Mutations in an antibody Fv modelled against a putative Se/S carrier protein

The target is a putative Se/S carrier protein-like domain-containing protein from Eubacteriales.

Target sequence: MVYLLTAFRSRAHTLRFYDLLRSYKVNCRVVNTPKEAKVGCGISVKCGPEASGYVNLSLLKTGFPTFIGVFKVTEEGGKKNFLKIF

Starting Fv, numbered sequentially along the heavy (H:) and light (L:) chains: VH: QVQLVQSGAEVRKPGASVTVSCKTSGYTFTDSAIVWVRQAPGQGLEWMGVIDPYDGNSYFAQKFKGRVTLTRDTSTSTVFMELSSLRSDDTAIYYCAREYSDDSDDNYYDILDFWGQGTLVTVSS VL: DIVMTQSPLSLPVTPGEAASISCRSSQSLLTTRGNIYLDWYLQKPGQSPQLLIYLDSNRYTGVPHRFSGSGSGTEFTLKISRVEAEDVGVYYCMQDLDQRTFGQGTKVEIK

The two are predicted to dock like this:
Amino acid sequence: MVYLLTAFRSRAHTLRFYDLLRSYKVNCRVVNTPKEAKVGCGISVKCGPEASGYVNLSLLKTGFPTFIGVFKVTEEGGKKNFLKIF
Amino acid sequence: QVQLVQSGAEVRKPGASVTVSCKTSGYTFTDSAIVWVRQAPGQGLEWMGVIDPYDGNSYFAQKFKGRVTLTRDTSTSTVFMELSSLRSDDTAIYYCAREYSDDSDDNYYDILDFWGQGTLVTVSS
Amino acid sequence: DIVMTQSPLSLPVTPGEAASISCRSSQSLLTTRGNIYLDWYLQKPGQSPQLLIYLDSNRYTGVPHRFSGSGSGTEFTLKISRVEAEDVGVYYCMQDLDQRTFGQGTKVEIK
């Protein structure tokens, strides 16, 4: 299973980014950040990997100053692997 | 008390650069982003960009990309805005403002709650 | 870019009477979570802007209750129930759903 997580230090910025993506009809939701990610934030924006180009465009266009990164999450045998792709 | 104090008025010729400082006090400098907004004479407000003093990461309105640089000095709690390749239509009052983000469970919002006094930059030949 | 259009651009008022300022956005500022990303600022003569209303209808700390905001996704109104002399200045709406853009401003003056 593969999905993207976009993380910010600010919960307000996480929710604003979610609202921005939804305003453009991107399928996404707010989730509790998995502890395995080790990024030290409480919530993140989750979307499918098909949204990666739009996530990049939205981040470049709007700019959120507490942005941490975009992580590609792969789940194999009950283990999650996190790869920072942006 | 939260306070943002900007450097004094500047006069420049076209093609030059200018730097405006914004010294903060009354809160933890790295906890809030600093936004820059300008106002040309007799005109409205225009957003320019934002810097996160925590790591220096910055973002700019597309119109200013390539001409604006935002930096900070954490030892003095000060943000700097440099605008290069000045034109006469860059004559404006430049404001810094604090972006406050409420991270409490029920009230997630961003606001520009404290503003500097403004710095007049005049670009004339 | 989201364009913000204010009306009127100039609003002479009599003290003690109500005033109403309109703002329109080129796209909806109401989102799936129910937030409305529209703020109102006042810039008094010779001063920096100050926040009045955030997220459409929330008064910022210390803002008098005579100020109220409301909106419907693309149409927004700031009302001043009883204008006072200290309310003169230029009122700006601002969206911050996608970047930040301001309306042109509405200058409120005592006549």

All structures and outcomes here come from structure prediction, and no binding was measured.

Trial 1 introduces L:Gln27Val into the starting design, and predicted affinity is essentially unchanged. Neither side chain at this CDR-L1 position holds a steady contact with the target, which probably explains the tolerance. A salt bridge appears elsewhere, between H:Asp105 and target Arg11, without evident benefit. The starting design remains the running best.

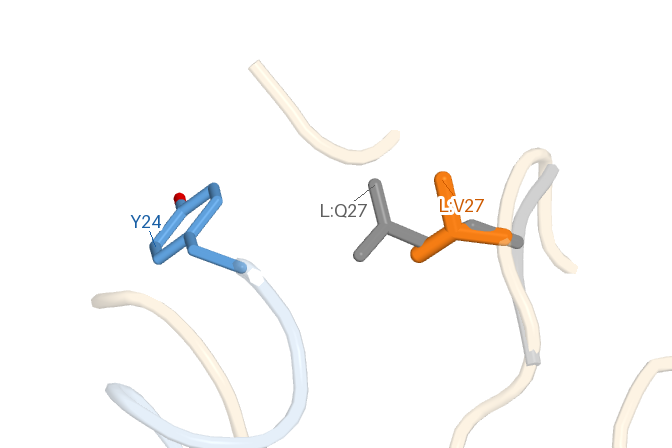
L:Gln27Val with target Tyr24; close-ups show the old side chain in gray, the new one in orange and target residues in blue. In every panel, a dashed line is a polar contact in that particular model; the text follows the consensus of the predictions, so the two can differ.

Trial 2, L:Arg33Trp, is expected to give a weaker binder. In CDR-L1, the arginine lies against Leu15, Tyr18 and Asp19 of a target helix and forms a salt bridge with Asp19. Tryptophan offers a broad nonpolar face but no charge, and the model no longer places the Fv reliably. The rigid ring may fit poorly where a flexible chain lay. The mutation is dropped.

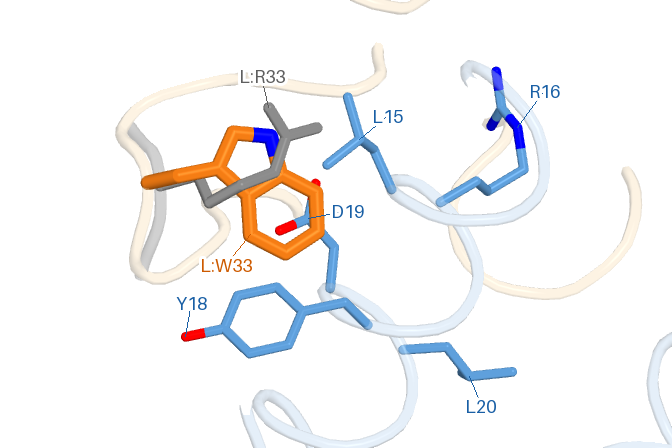
L:Arg33Trp overlaid on the earlier pose, with target Leu15, Tyr18 and Asp19.

Trial 3 combines H:Val50Ala and H:Ser101Lys, and predicted affinity decreases sharply. H:Val50 in CDR-H2 rests against target Pro65, while H:Ser101 in CDR-H3 only grazes Ser10, Ala12 and His13. The variant has no dependable binding mode. Alanine may leave a gap beside the proline, and lysine may crowd an already basic surface, but the effects cannot be separated. Neither is kept.

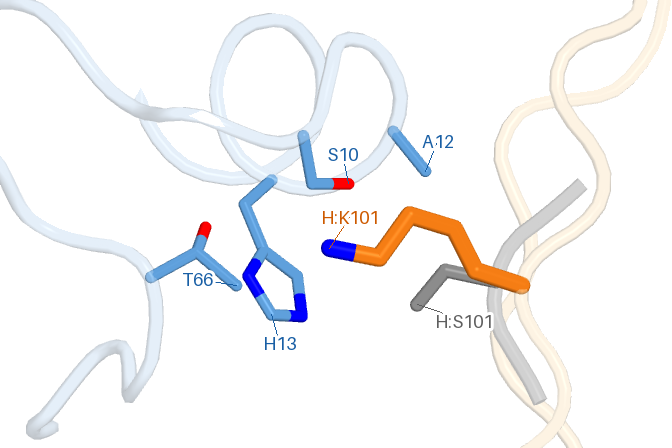
H:Ser101Lys overlaid on the earlier pose, with target Ser10, Ala12 and His13.

In trial 4, L:Arg33Tyr leaves the design about as likely to bind, by the model. The Fv adopts a different pose, in which the tyrosine meets target Val30 instead of Leu15, Tyr18 and Asp19. Arginine is therefore not the only workable residue here, although the result does not show that tyrosine can fill its original role. The running best is unchanged.

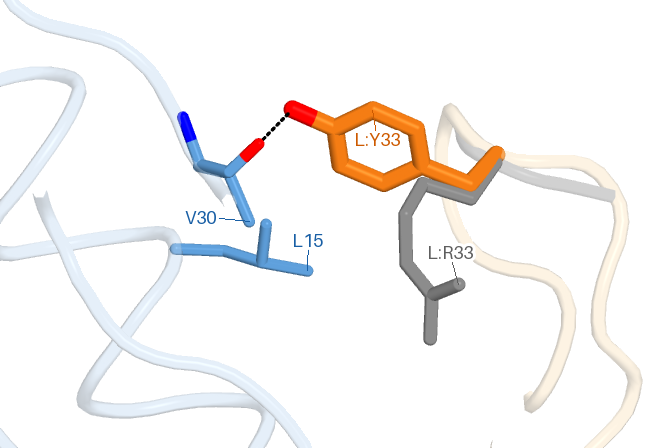
L:Arg33Tyr with target Leu15 and Val30, the old binder superposed on the new pose.

Trial 5 tests L:Tyr37Glu, which is computed to be strongly unfavorable. This CDR-L1 tyrosine sits against target Arg16 and Asp19 and hydrogen-bonds to Asp19. With glutamate, the placement of the Fv becomes uncertain. The mutation removes the ring and brings a negative charge toward Asp19, and either could outweigh any attraction to Arg16. Tyrosine is retained.

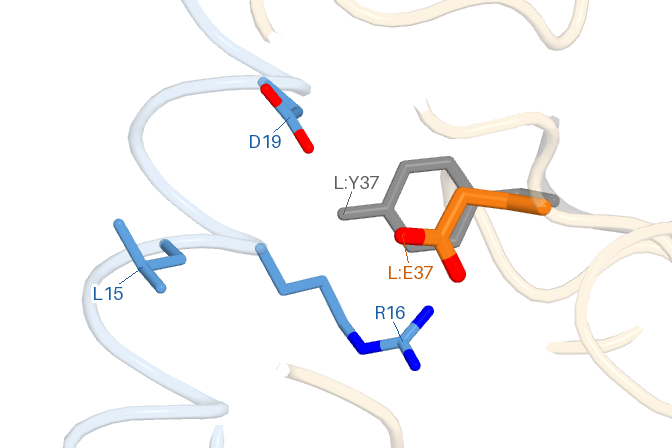
L:Tyr37Glu overlaid on the earlier pose, with target Leu15, Arg16 and Asp19.

Trial 6 pairs H:Asp103Leu with H:Asp105Glu in CDR-H3, and the result is expected to be a much weaker binder. H:Asp103 lies against target Arg11 and hydrogen-bonds to the backbone of Ala12, whereas H:Asp105 only brushes Arg11. No convincing complex is obtained. Leucine cannot make that hydrogen bond, a plausible cause, though this trial alone cannot assign the loss. Both are discarded.

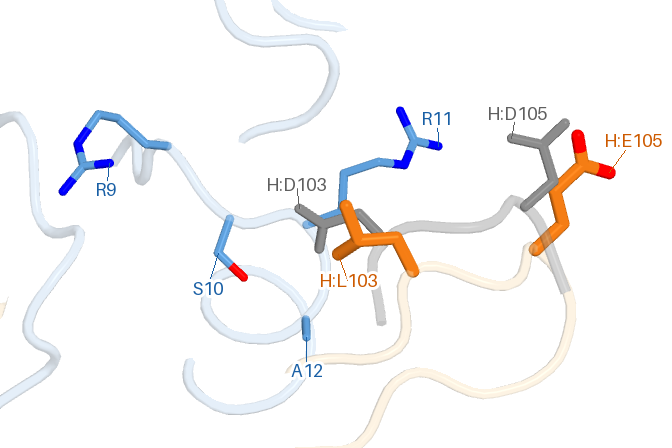
H:Asp103Leu and H:Asp105Glu overlaid on the earlier pose, with target Arg9, Ser10, Arg11 and Ala12.

Trial 7 makes H:Asp52Tyr and H:Tyr108Arg, which together are expected to hurt. H:Asp52 in CDR-H2 forms a salt bridge with target Arg9 and touches Pro65, and H:Tyr108 in CDR-H3 covers Arg11, Ala12 and Leu15. The variant's pose is unreliable. Removing an acid near one arginine and adding a base near another may both suit this positive patch poorly. The pair is not carried forward.

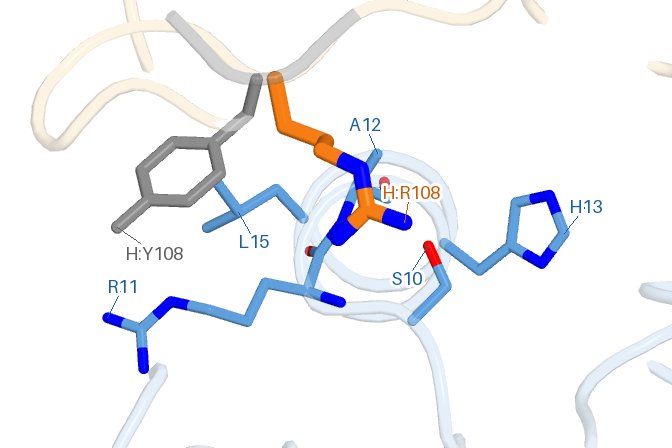
H:Tyr108Arg overlaid on the earlier pose, with target Arg11, Ala12 and Leu15.

With L:Tyr37Asn in trial 8, the Fv is far less likely to bind, by the model. Asparagine can form hydrogen bonds, but it is probably too short to reproduce the tyrosine's contacts with target Arg16 and Asp19, and no well-defined pose emerges. Since asparagine is neutral, charge repulsion alone cannot explain the sensitivity of this position. Tyrosine stays.

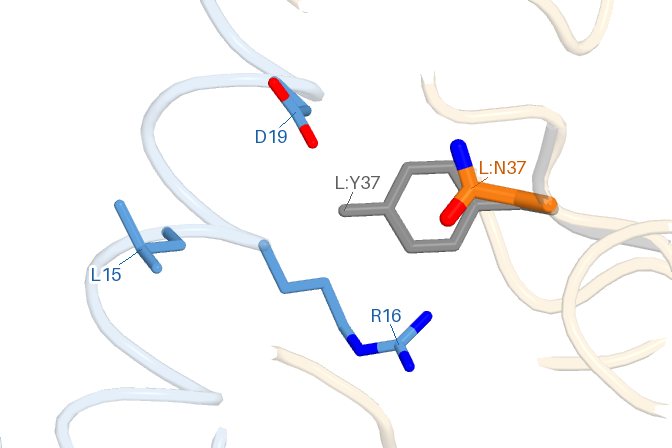
L:Tyr37Asn overlaid on the earlier pose, with target Leu15, Arg16 and Asp19.

Trial 9 makes L:Tyr37Lys, and predicted affinity decreases. Lysine could in principle pair with target Asp19, but it would also approach Arg16, and the model finds no trustworthy arrangement. The loss is smaller than with glutamate or asparagine. Acidic, neutral and basic replacements all falling short suggests that the site favors the ring and hydroxyl together. The running best stands.

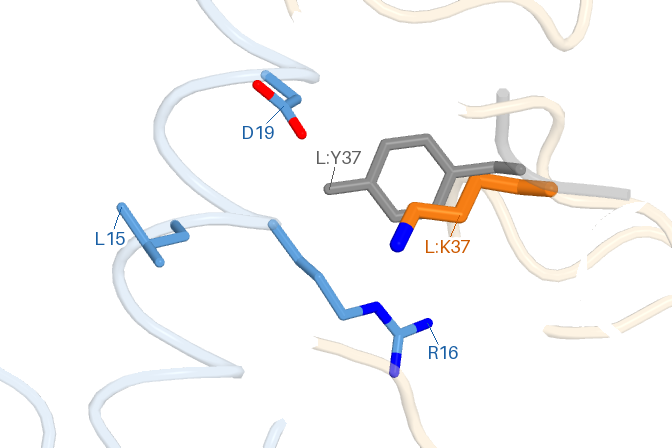
L:Tyr37Lys with target Leu15, Arg16 and Asp19.

In trial 10, H:Tyr59Ile and L:Gln27Ala are together computed to be highly unfavorable. H:Tyr59 in CDR-H2 spreads over the target loop at Gly63, Phe64 and Pro65, while L:Gln27 has no lasting contact. The variant cannot be placed with confidence. Because L:Gln27 tolerated valine, loss of the flat aromatic surface is the likelier cause, although it is not tested alone. Both are set aside.

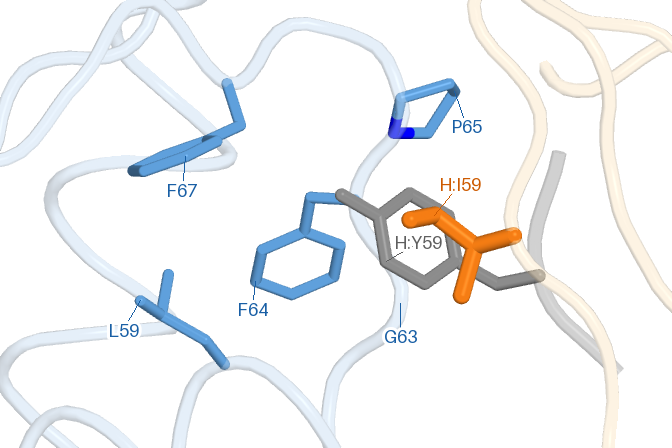
H:Tyr59Ile with target Gly63, Phe64 and Pro65.

Trial 11 combines H:Ser101Thr with L:Tyr37Gly and is expected to hurt considerably. Threonine adds a methyl group at a position only loosely touching target Ser10, Ala12 and His13, while glycine removes the whole side chain that engaged Arg16 and Asp19. The pose is again unresolved. The result fits the other L:Tyr37 replacements and reveals little about threonine. Neither is kept.

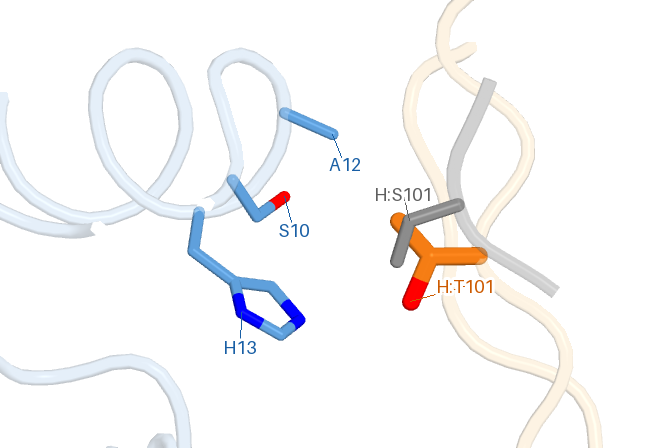
H:Ser101Thr with target Ser10, Ala12 and His13.

Trial 12 introduces H:Tyr109Leu and L:Asn35Asp, and predicted affinity falls steeply. H:Tyr109 in CDR-H3 makes only marginal contact with target Ala12, and L:Asn35 in CDR-L1 hydrogen-bonds to Asp19. The modelled complex becomes unreliable. Aspartate would replace a hydrogen-bond donor with a like charge facing Asp19, though the leucine might also disturb CDR-H3. The pair is dropped.

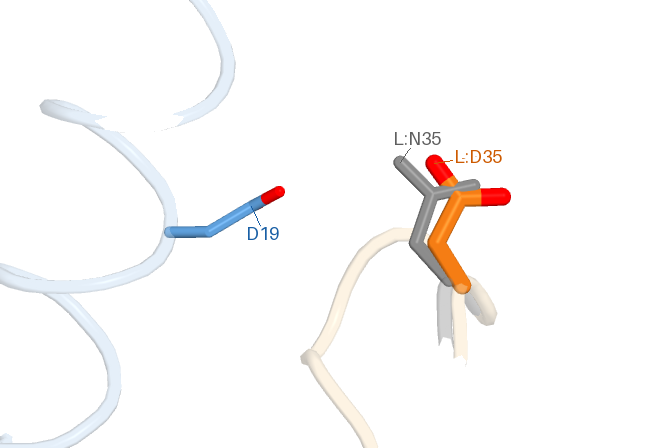
L:Asn35Asp with target Asp19.

Trial 13 joins L:Arg33Tyr with L:Leu97Val, and the design is less likely to bind, by the model. The arginine's salt bridge to target Asp19 is removed, and a CDR-L3 leucine that skims Asp19, Leu20 and Ser23 is shortened. No secure pose results. L:Arg33Tyr alone made little difference, so the valine, or its combination with tyrosine, appears responsible. The starting design remains the running best.

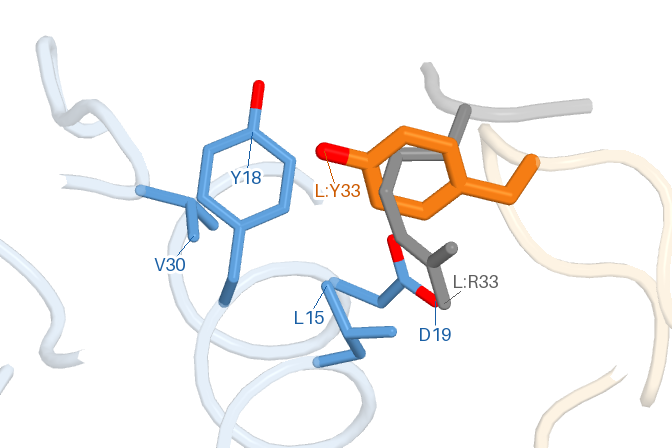
L:Arg33Tyr with target Leu15, Tyr18, Asp19 and Val30.

In trial 14, H:Asp103Leu alone is computed to be unfavorable. The aspartate's contact with target Arg11 and its hydrogen bond to the Ala12 backbone disappear, and leucine makes no steady contact in return. This suggests that a polar acceptor suits the site better than a nonpolar group. The loss is smaller than in trial 6, so H:Asp105Glu may have added to it there. Aspartate is retained.

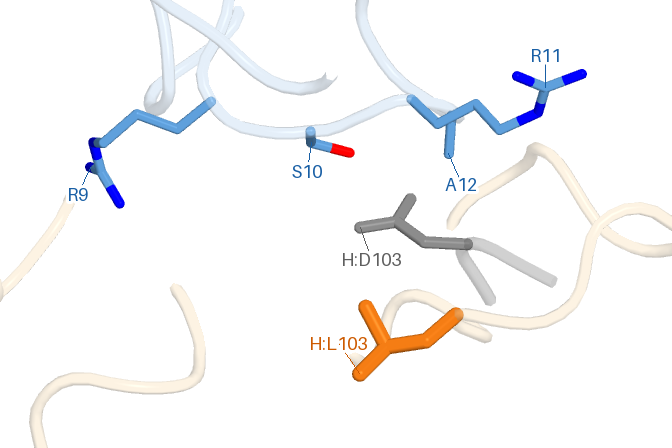
H:Asp103Leu with target Arg9, Ser10, Arg11 and Ala12.

Trial 15 combines H:Asn57Lys and H:Asp105Glu, and predicted affinity increases. H:Asn57 in CDR-H2 only grazed target Pro65, and the lysine now sits near the like-charged Lys84. H:Glu105 has no steady contact, where aspartate brushed Arg11. Elsewhere, H:Asp52 gains a hydrogen bond to the Thr66 backbone and H:Ser101 gains one to His13, while H:Tyr59 loses contact with Phe64 and Pro65. The mutated residues' own contacts do not explain the gain, and neither can be credited alone. Both enter the new running best.

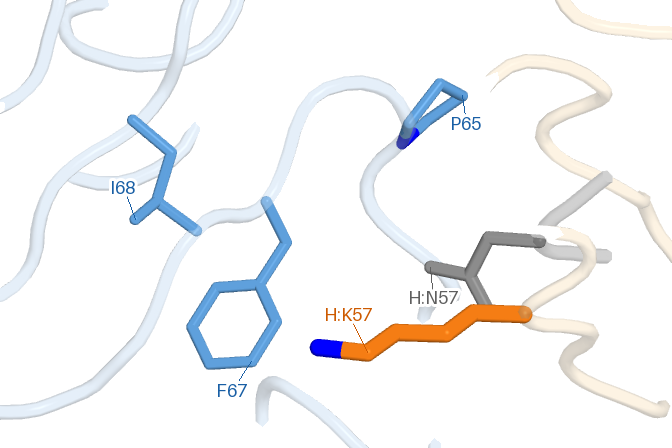
H:Asn57Lys with target Pro65, Phe67 and Ile68.

Trial 16 adds L:Asp96Leu in CDR-L3, which is expected to help. The aspartate formed a salt bridge with target Arg16 in the starting design, but in the running best it holds that residue only through a backbone hydrogen bond. Leucine keeps this bond and also lies against Arg16, so it may exchange an underused charge for useful packing.

The surrounding contacts shift as well. H:Asp55 gains a salt bridge with target Arg9, H:Lys57 hydrogen-bonds to the Phe67 backbone, and L:Leu97 settles against Leu20. The hydrogen bonds gained in trial 15 are lost, as is the packing of H:Ala33 against Pro65. This variant becomes the running best.

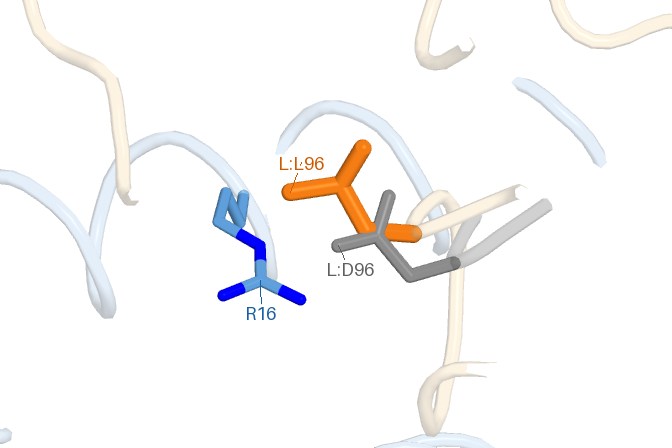
L:Asp96Leu with target Arg16.

Trial 17 makes L:Asp98Gly, with no clear change in predicted affinity. The CDR-L3 aspartate rests against target Leu20 and Lys61, whereas glycine only skims Arg16, Leu20 and Thr62. H:Ala33 regains Pro65, and H:Ser101 and H:Asp103 hydrogen-bond to His13 and Ser10, respectively. However, the H:Lys57 bond to Phe67, the packing of H:Asp110 against Arg16 and a salt bridge from L:Asp1 to Lys61 are lost. These changes may roughly cancel, and the mutation is not adopted.

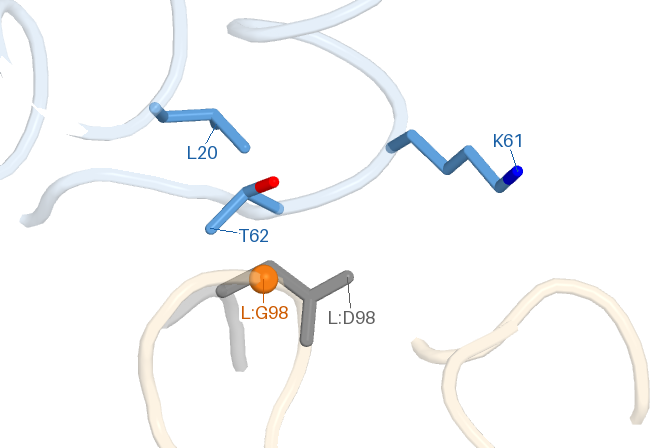
L:Asp98Gly with target Leu20, Lys61 and Thr62.

In trial 18, H:Ala33Val is expected to give a stronger binder. In the running best, this CDR-H1 alanine hardly reaches target Pro65, whereas valine sits against it. The added methyl groups probably fill space beside the nonpolar proline ring, which H:Val50 and H:Tyr59 also contact. The mutation is kept.

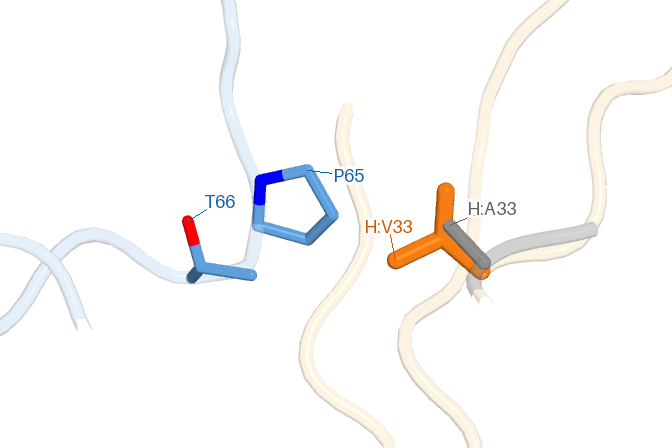
H:Ala33Val with target Pro65 and Thr66.

The best design overall carries H:Ala33Val, H:Asn57Lys, H:Asp105Glu and L:Asp96Leu. By the model, it is far more likely to bind than the starting design, and its interface is predicted with confidence.

Final Fv: VH: QVQLVQSGAEVRKPGASVTVSCKTSGYTFTDSVIVWVRQAPGQGLEWMGVIDPYDGKSYFAQKFKGRVTLTRDTSTSTVFMELSSLRSDDTAIYYCAREYSDDSEDNYYDILDFWGQGTLVTVSS VL: DIVMTQSPLSLPVTPGEAASISCRSSQSLLTTRGNIYLDWYLQKPGQSPQLLIYLDSNRYTGVPHRFSGSGSGTEFTLKISRVEAEDVGVYYCMQLLDQRTFGQGTKVEIK

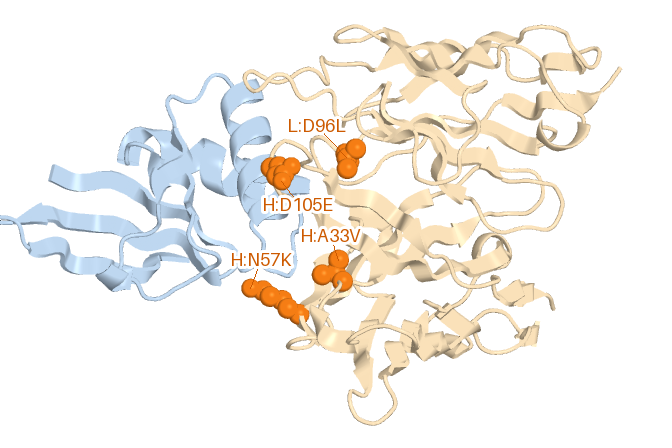
The final complex, with the target in pale blue, the binder in pale orange and side chains that differ from the start as orange spheres.

On the target helix, the predictions favor an aromatic hydrogen-bond donor, L:Tyr37, across Arg16 and Asp19, with L:Asn35 and L:Arg33 also supplying donors or positive charge to Asp19. Arg16 is well served by an acid at H:Asp110 together with nonpolar packing from L:Leu96. At the target loop, the predictions favor close nonpolar and aromatic contact around Pro65 from H:Val33, H:Val50 and H:Tyr59. Nearby, H:Asp52 and H:Asp55 complement Arg9, and H:Tyr108 engages Arg11 and Leu15.

The predictions argue against replacing L:Tyr37, placing tryptophan at L:33 or putting leucine at H:103. Less certainly, because the evidence comes from paired mutations, they also disfavor an acid facing target Asp19, a more positive heavy chain opposite Arg9 and Arg11, and smaller side chains at H:50 and H:59.